# Fitting a minibinder to a NIPSNAP surface

On a NIPSNAP protein from Actinomycetes, a short loop joins two helical stretches, with strand residues lying nearby. The loop offers a glycine, a valine and a histidine, and the helices on either side mix nonpolar side chains with charged ones. This is the surface covered by a 67-residue minibinder.

Target sequence: MITCVVEYVIDPTKIDAFERFGRRWMELVDRHGGTHHGYFLPGEGASDKALALFSFPSLAAYEEYRALFGVHPDFVDADRIRDESGCVLRYERTFMRPLLPGDGVVKR

Starting binder sequence: GITLSSEEAERVAAKVAEVAGLPPETAARELSRFILEVLGLPASDEELFEAAYRFARRALERYRRHQ

Predicted starting complex, target first:
Amino acid sequence: MITCVVEYVIDPTKIDAFERFGRRWMELVDRHGGTHHGYFLPGEGASDKALALFSFPSLAAYEEYRALFGVHPDFVDADRIRDESGCVLRYERTFMRPLLPGDGVVKR
Amino acid sequence: GITLSSEEAERVAAKVAEVAGLPPETAARELSRFILEVLGLPASDEELFEAAYRFARRALERYRRHQ
Repeated sequence: MITCVVEYVIDPTKIDAFERFGRRWMELVDRHGGTHHGYFLPGEGASDKALALFSFPSLAAYEEYRALFGVHPDFVDADRIRDESGCVLRYERTFMRPLLPGDGVVKR
Repeated sequence: GITLSSEEAERVAAKVAEVAGLPPETAARELSRFILEVLGLPASDEELFEAAYRFARRALERYRRHQ
């Protein structure tokens, strides 16, 4: 299993659009072979930082998934939220090995 | 413009991955022909081909940006 960590710099005046963007992408990931762990929005401190975390079984599975991005109408529509609002100023993606609560629990 | 069903989009997405390593204009032309084939539309129609080509260029750019 591999986890993608997306670090966003957002326009704080566009937070409502960013929330709509995040809700759409959580659904898309879950429907298309991934598991989304959530979006984490500005709370206390910096007003312009956000995170998203989602996982796929492998990088190969993620690469199959991302081929849909500019093609599938639901993905095109989700991209439109970002592109038309300008809510995302920049982002960085890092693929990481997850260590989650309950990992390594022995099953009987 | 061009709109695909979910099933059509999966076929086209596989083609995007296949042709993405080709020179950009070659990839876009091949993808355009494939899109029209998937839709059952004639590639000889200049307006249809131009619409498919614009779609193909955007799809390939999105794929290459990893976003």

Nothing here is measured at the bench: the structures and the effects of mutations are all computed predictions.

At the start, the binder's first helix lays Ser6, Ala9, Val12 and Ala13 along the target's His72, Val71, Leu68 and Ala67. Its third helix brings Phe55 and Arg62 to the same target loop, then runs on toward the target's Arg66 and Arg93. Each candidate is made from the best design so far, called the parent, and is compared with it.

## Along the binder's first helix

The first candidate puts arginine in place of Thr3, which is predicted to be beneficial. The threonine, in the loop leading into the first helix, has no lasting contact with the target. Arginine reaches across to rest against the target's Pro73 and form a salt bridge with its Asp77. A long carbon chain with a positive tip seems well suited to a spot where a nonpolar ring lies near an acid. This candidate becomes the parent.

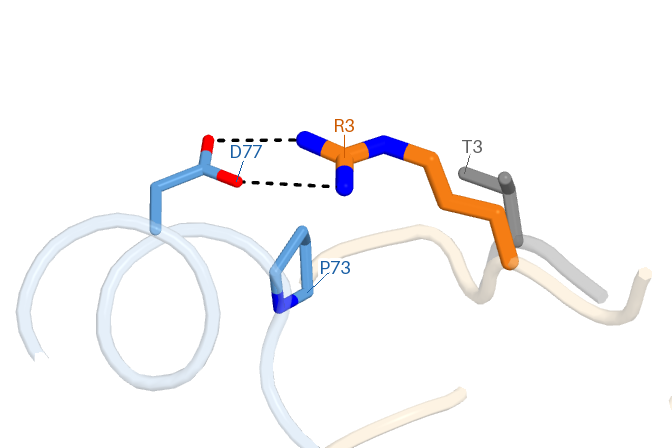
Arginine (orange) in place of the binder's Thr3 (gray), with the target's Pro73 and Asp77 in blue. Dashes in these pictures mark polar contacts in a single prediction; some don't hold up in repeat predictions, and the text doesn't count them.

With arginine in place of Ala17, the design is expected to be a stronger binder. Alanine, farther along the first helix, only grazes the target's Ala67, whereas arginine lies against both Ala67 and Glu64. The extra reach probably helps, and a positive charge suits the neighborhood of a glutamate, although no salt bridge appears. The mutation is kept.

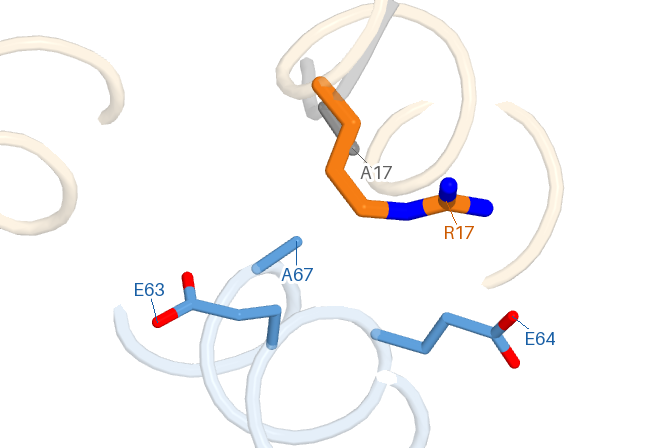
Arginine in place of the binder's Ala17, beside the target's Glu63, Glu64 and Ala67.

Next door, glutamine in place of Val16 is predicted to be neutral. A faint touch on the target's Val71 gives way to a hydrogen bond with the backbone of its Ala67, while the binder's Arg17 comes off the target's Glu64. Gain and loss may simply cancel, and the parent keeps its valine.

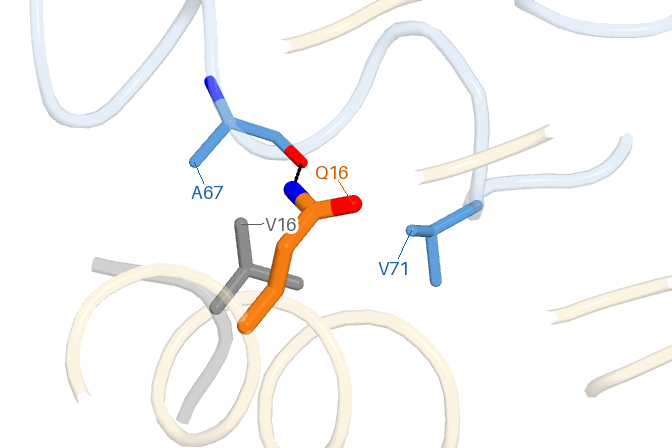
Glutamine in place of the binder's Val16, with the target's Ala67 and Val71.

## The third helix and the target's Arg66

Glutamate in place of Arg54, together with tryptophan in place of Tyr63, is predicted to be beneficial. Both sit in the binder's third helix. Position 54 makes no consistent target contact with either side chain. Tryptophan does what tyrosine does, leaning on the target's Arg66 and Ala67 and keeping a backbone hydrogen bond to Arg66. Its larger ring may cover that patch more fully, but the contacts do not explain the gain, and neither mutation can be credited alone. Both carry forward.

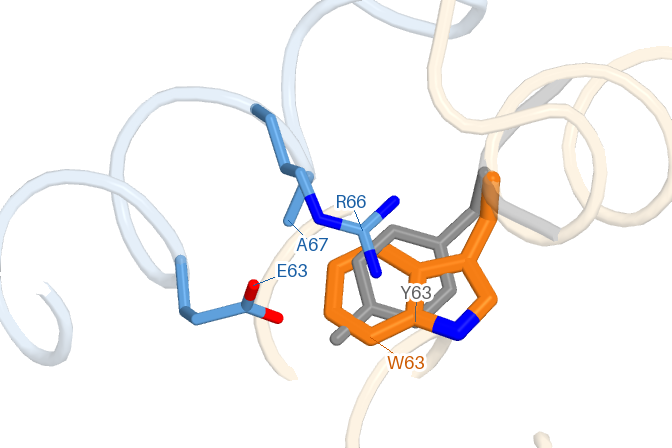
Tryptophan in place of the binder's Tyr63, with the target's Glu63, Arg66 and Ala67.

## Around the target's Val71

Lysine in place of Leu4 is predicted to be strongly deleterious. The leucine, in the binder's opening loop, merely brushes the target's Val71 and Pro73, and lysine retains only the touch on Pro73. The effect spreads to the first helix, where Ser6 and Ala9 lose their close fit with the target's His72 and Val71, respectively. A charge beside this nonpolar patch may disturb how the helix sits. Leu4 stays.

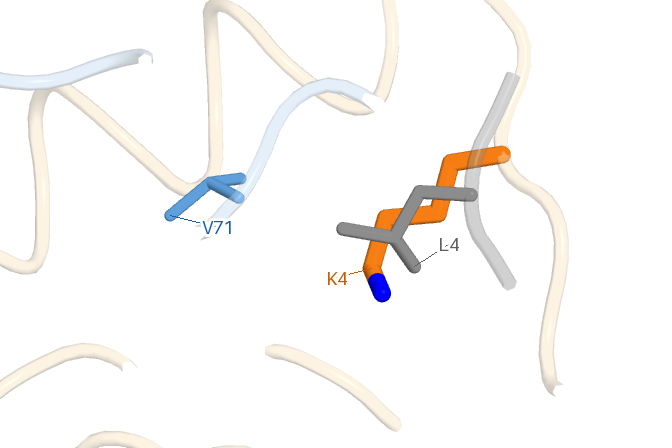
Lysine in place of the binder's Leu4, near the target's Val71.

Valine in place of Ala13 gives what is expected to be a much weaker binder. Alanine nestles against the target's Ala67 and Leu68. Valine keeps those contacts and adds Val71, yet the binder's Arg17 loses its hold on Ala67. The likely reading is that the gap is tight, so a branched side chain props the first helix away even while touching more of the target. The parent is unchanged.

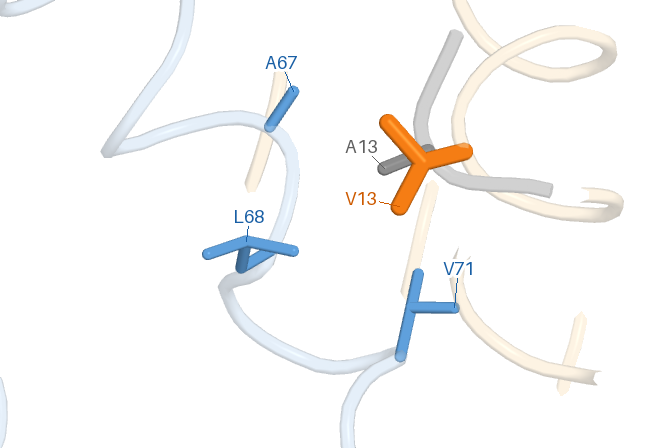
Valine in place of the binder's Ala13, among the target's Ala67, Leu68 and Val71.

## The middle of the first helix and the tip of the third

The next candidate combines leucine in place of Ala13 with arginine in place of His66, and the pair is predicted to be highly deleterious. Like valine, leucine adds contact with the target's Val71, while the binder's Arg3, Val12 and Arg17 slip off Pro73, Val71 and Glu64, respectively. At the tip of the third helix, histidine lies against the target's Tyr62, Arg66 and Arg93, with a backbone hydrogen bond to Arg93. The new arginine only skims the target's Glu63 and Arg66. Crowding at one site and charge repulsion at the other are both plausible, but their shares cannot be separated. Neither mutation is kept.

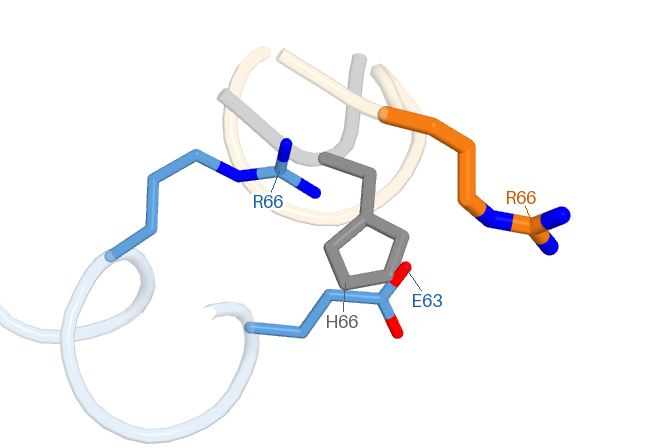
Arginine in place of the binder's His66, with the parent laid onto the new pose beside the target's Glu63 and Arg66.

Serine in place of Val12, paired with aspartate in place of His66, is expected to make a stronger binder. Serine preserves the contact with the target's Val71. Aspartate gives up the target's Tyr62 but stays against its Arg66 and Arg93 and keeps the backbone hydrogen bond. It also adds a salt bridge to Arg93 and a hydrogen bond to the target's Tyr91. Elsewhere, the binder's Leu4 settles onto the target's Val71, and its Ala59 onto Gly70. An acid beside arginines is an appealing explanation, though the smaller residue at position 12 may also let the binder sit closer. Both mutations enter the parent.

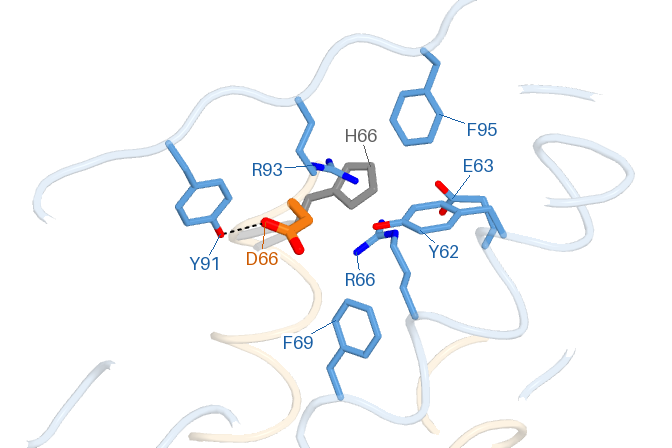
Aspartate in place of the binder's His66, with target residues including Tyr62, Arg66, Tyr91 and Arg93.

## The binder's loops and their surroundings

Asparagine in place of Asp45 is predicted to be severely deleterious. The aspartate sits in a binder loop with no regular target contact, yet without it the binder can no longer be placed reliably on the target. Interface contacts offer no explanation, though an effect on the binder's own fold is possible. Asp45 remains.

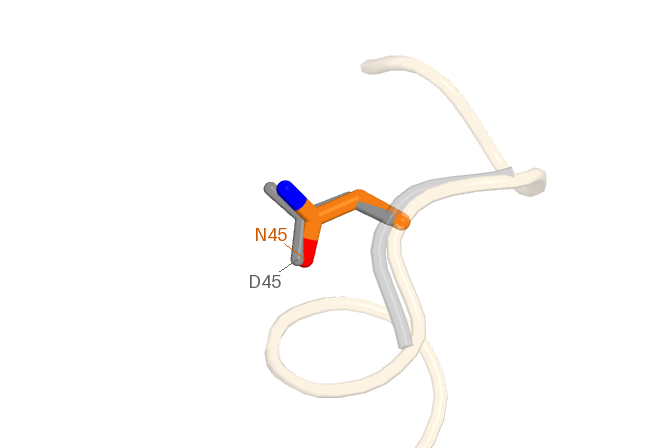
Asparagine in place of the binder's Asp45, laid onto the parent's pose, with no target residue near enough to draw.

A candidate with serine in place of Arg3 and glycine in place of Ala9 is expected to bind far more weakly. Serine gives up arginine's contact with the target's Pro73 and its salt bridge to Asp77. Glycine hardly reaches the target's Val71 and His72, where alanine fits snugly. The binder's Ser6 also loses its hydrogen bond to His72, and its Asp66 fits less closely against the target's Arg93. Both mutations remove contact surface, and glycine can loosen a helix, so either could be responsible. Both are dropped.

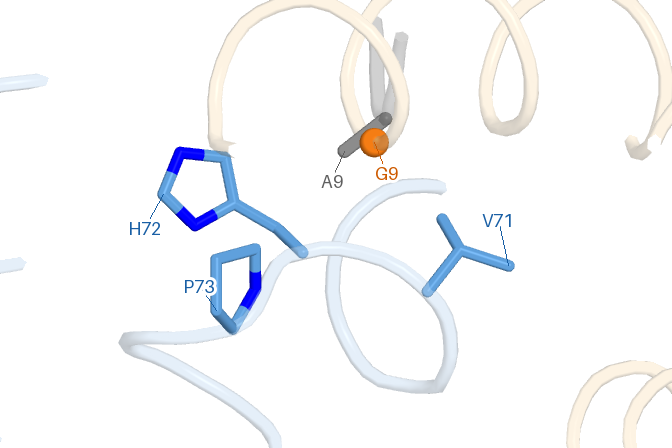
Glycine in place of the binder's Ala9, facing the target's Val71, His72 and Pro73.

Isoleucine in place of Leu4, along with methionine in place of Arg62, is predicted to be strongly deleterious. In the parent, Leu4 touches the target's Val71, while Arg62 stretches over its Phe69 and Gly70 and forms a salt bridge with Asp79. The candidate's placement is too uncertain to read new contacts from. Methionine cannot make that salt bridge, but isoleucine's different shape could matter too. The parent stands.

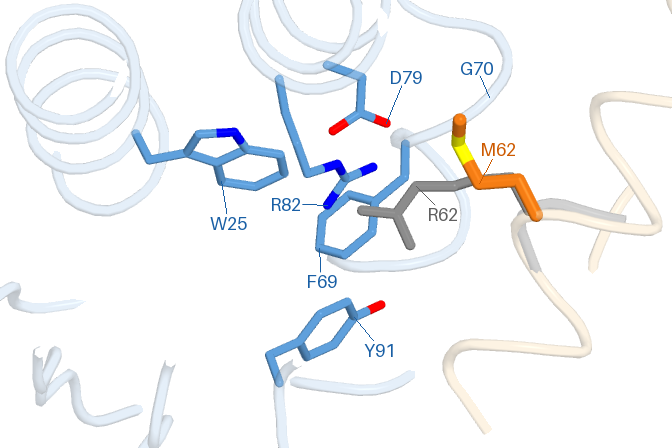
Methionine in place of the binder's Arg62, laid onto the parent's pose near the target's Phe69, Gly70, Asp79 and Arg82.

## The target's loop and its charged flanks

With glutamine in place of Arg17, a much weaker binder is expected. Glutamine still meets the target's Ala67 but not Glu64. The binder's Leu4 leaves the target's Val71, and its Arg62 moves away from Phe69 and Arg82. New contacts do form: the binder's Arg65 makes salt bridges with the target's Asp79 and Asp83, and its Gln67 meets Trp25. These widespread changes suggest that Arg17 helps set the position of the whole binder, and it is retained.

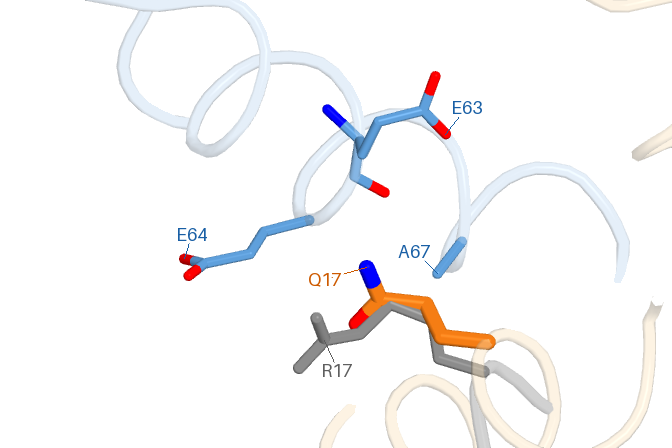
Glutamine in place of the binder's Arg17, beside the target's Glu63, Glu64 and Ala67.

Alanine in place of Phe55 is predicted to be highly deleterious. The phenylalanine ring extends from the third helix onto the target's Val71. Alanine falls short, and the binder's Leu4 loses Val71 as well. The ring probably holds together a nonpolar cluster around that valine. The parent keeps Phe55.

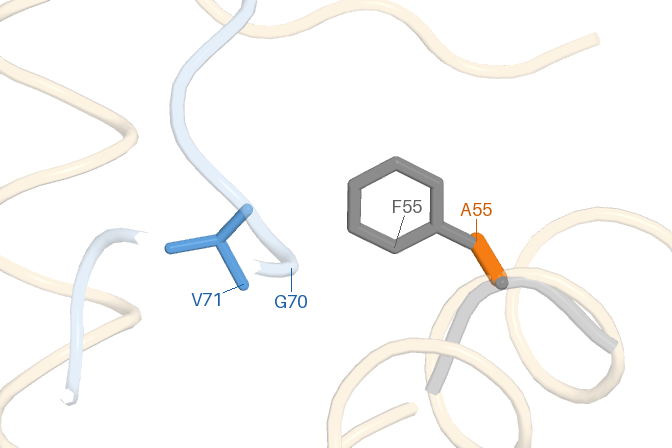
Alanine in place of the binder's Phe55, with the target's Gly70 and Val71.

Tyrosine in place of Arg65 is expected to yield a weaker binder. This third-helix arginine sits near the target's Arg82, so removing its charge might seem helpful. Tyrosine finds no stable partner on the target, however, and the contacts leave the decline unexplained. Arg65 stays.

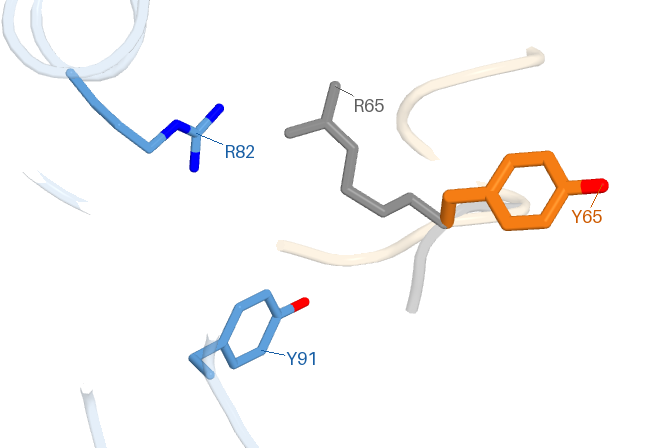
Tyrosine in place of the binder's Arg65, near the target's Arg82 and Tyr91.

For histidine in place of Arg62, the predicted effect is strongly deleterious. Histidine keeps contact with the target's Gly70 but loses Phe69 and the salt bridge to Asp79, and the binder's Asp66 loses its hydrogen bond to the target's Tyr91. Shorter and mostly uncharged, histidine apparently sacrifices more than it gains by avoiding repulsion from the target's Arg82. The mutation is set aside.

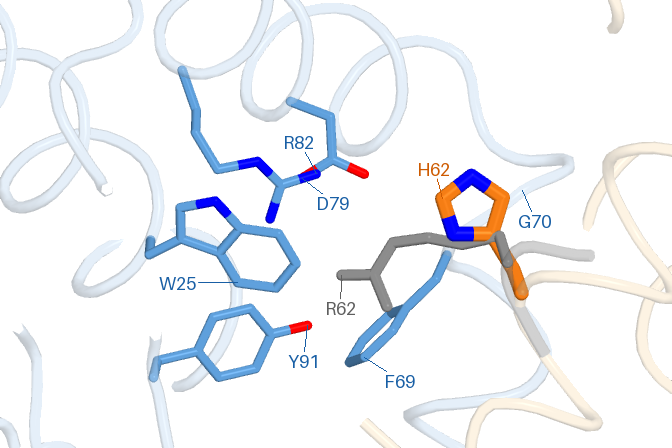
Histidine in place of the binder's Arg62, with target residues including Phe69, Gly70, Asp79, Arg82 and Tyr91.

Arginine in place of Ala13, combined with methionine in place of Arg62, is expected to weaken binding greatly. No dependable arrangement of the complex emerges, so the new contacts are unknown. Arginine may crowd the spot where alanine meets the target's Ala67 and Leu68, and methionine has no charge to offer Asp79. Both ideas fit the earlier candidates, but this pair isolates neither, and it is not adopted.

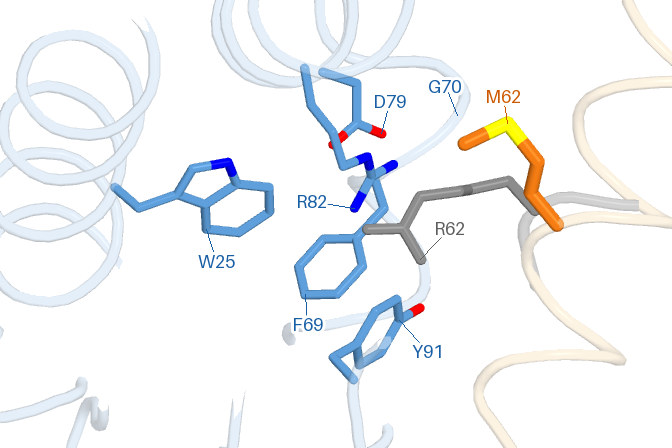
Methionine in place of the binder's Arg62, with this candidate laid onto the parent's pose near the target's Trp25, Phe69, Gly70 and Asp79.

## The whole interface

The best design overall carries Arg3, Ser12, Arg17, Glu54, Trp63 and Asp66. It is expected to be a much stronger binder than the starting design, and its interface is predicted with confidence.

Final binder sequence: GIRLSSEEAERSAAKVREVAGLPPETAARELSRFILEVLGLPASDEELFEAAYEFARRALERWRRDQ

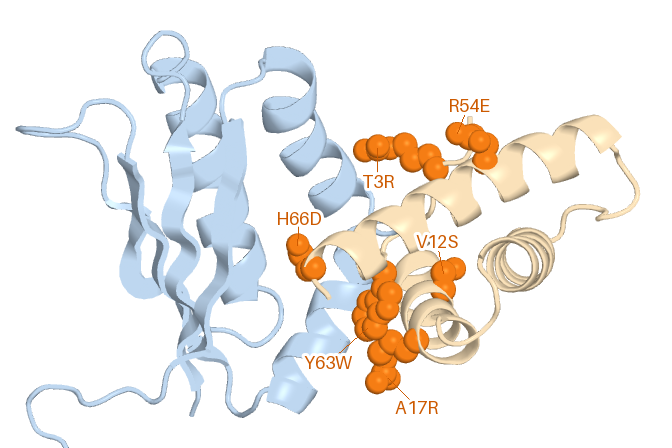
The final complex, with the target in pale blue, the binder in pale orange and the side chains that differ from the start as orange spheres.

The predictions favor a close, mostly nonpolar fit around the target's Val71 and its neighbors. On the binder, that means leucine at position 4, the large ring of Phe55, alanines at 9 and 13, and a hydrogen bond from Ser6 to the target's His72. Serine is accommodated at 12, and an aromatic ring at 63 covers the target's Arg66 and Ala67.

Around that center, they favor complementary charges. Binder arginines at 3, 17 and 62 reach the target's Asp77, Glu64 and Asp79, respectively. Aspartate at 66 meets the target's Tyr91 and Arg93, though its benefit is seen only alongside Ser12.

The predictions argue against extra bulk at binder position 13, lysine at 4, a small residue at 55, and shorter, neutral replacements for the arginines that reach those acids. They also favor keeping the binder's Asp45 and Arg65, since a residue without an obviously helpful contact is not necessarily free to change.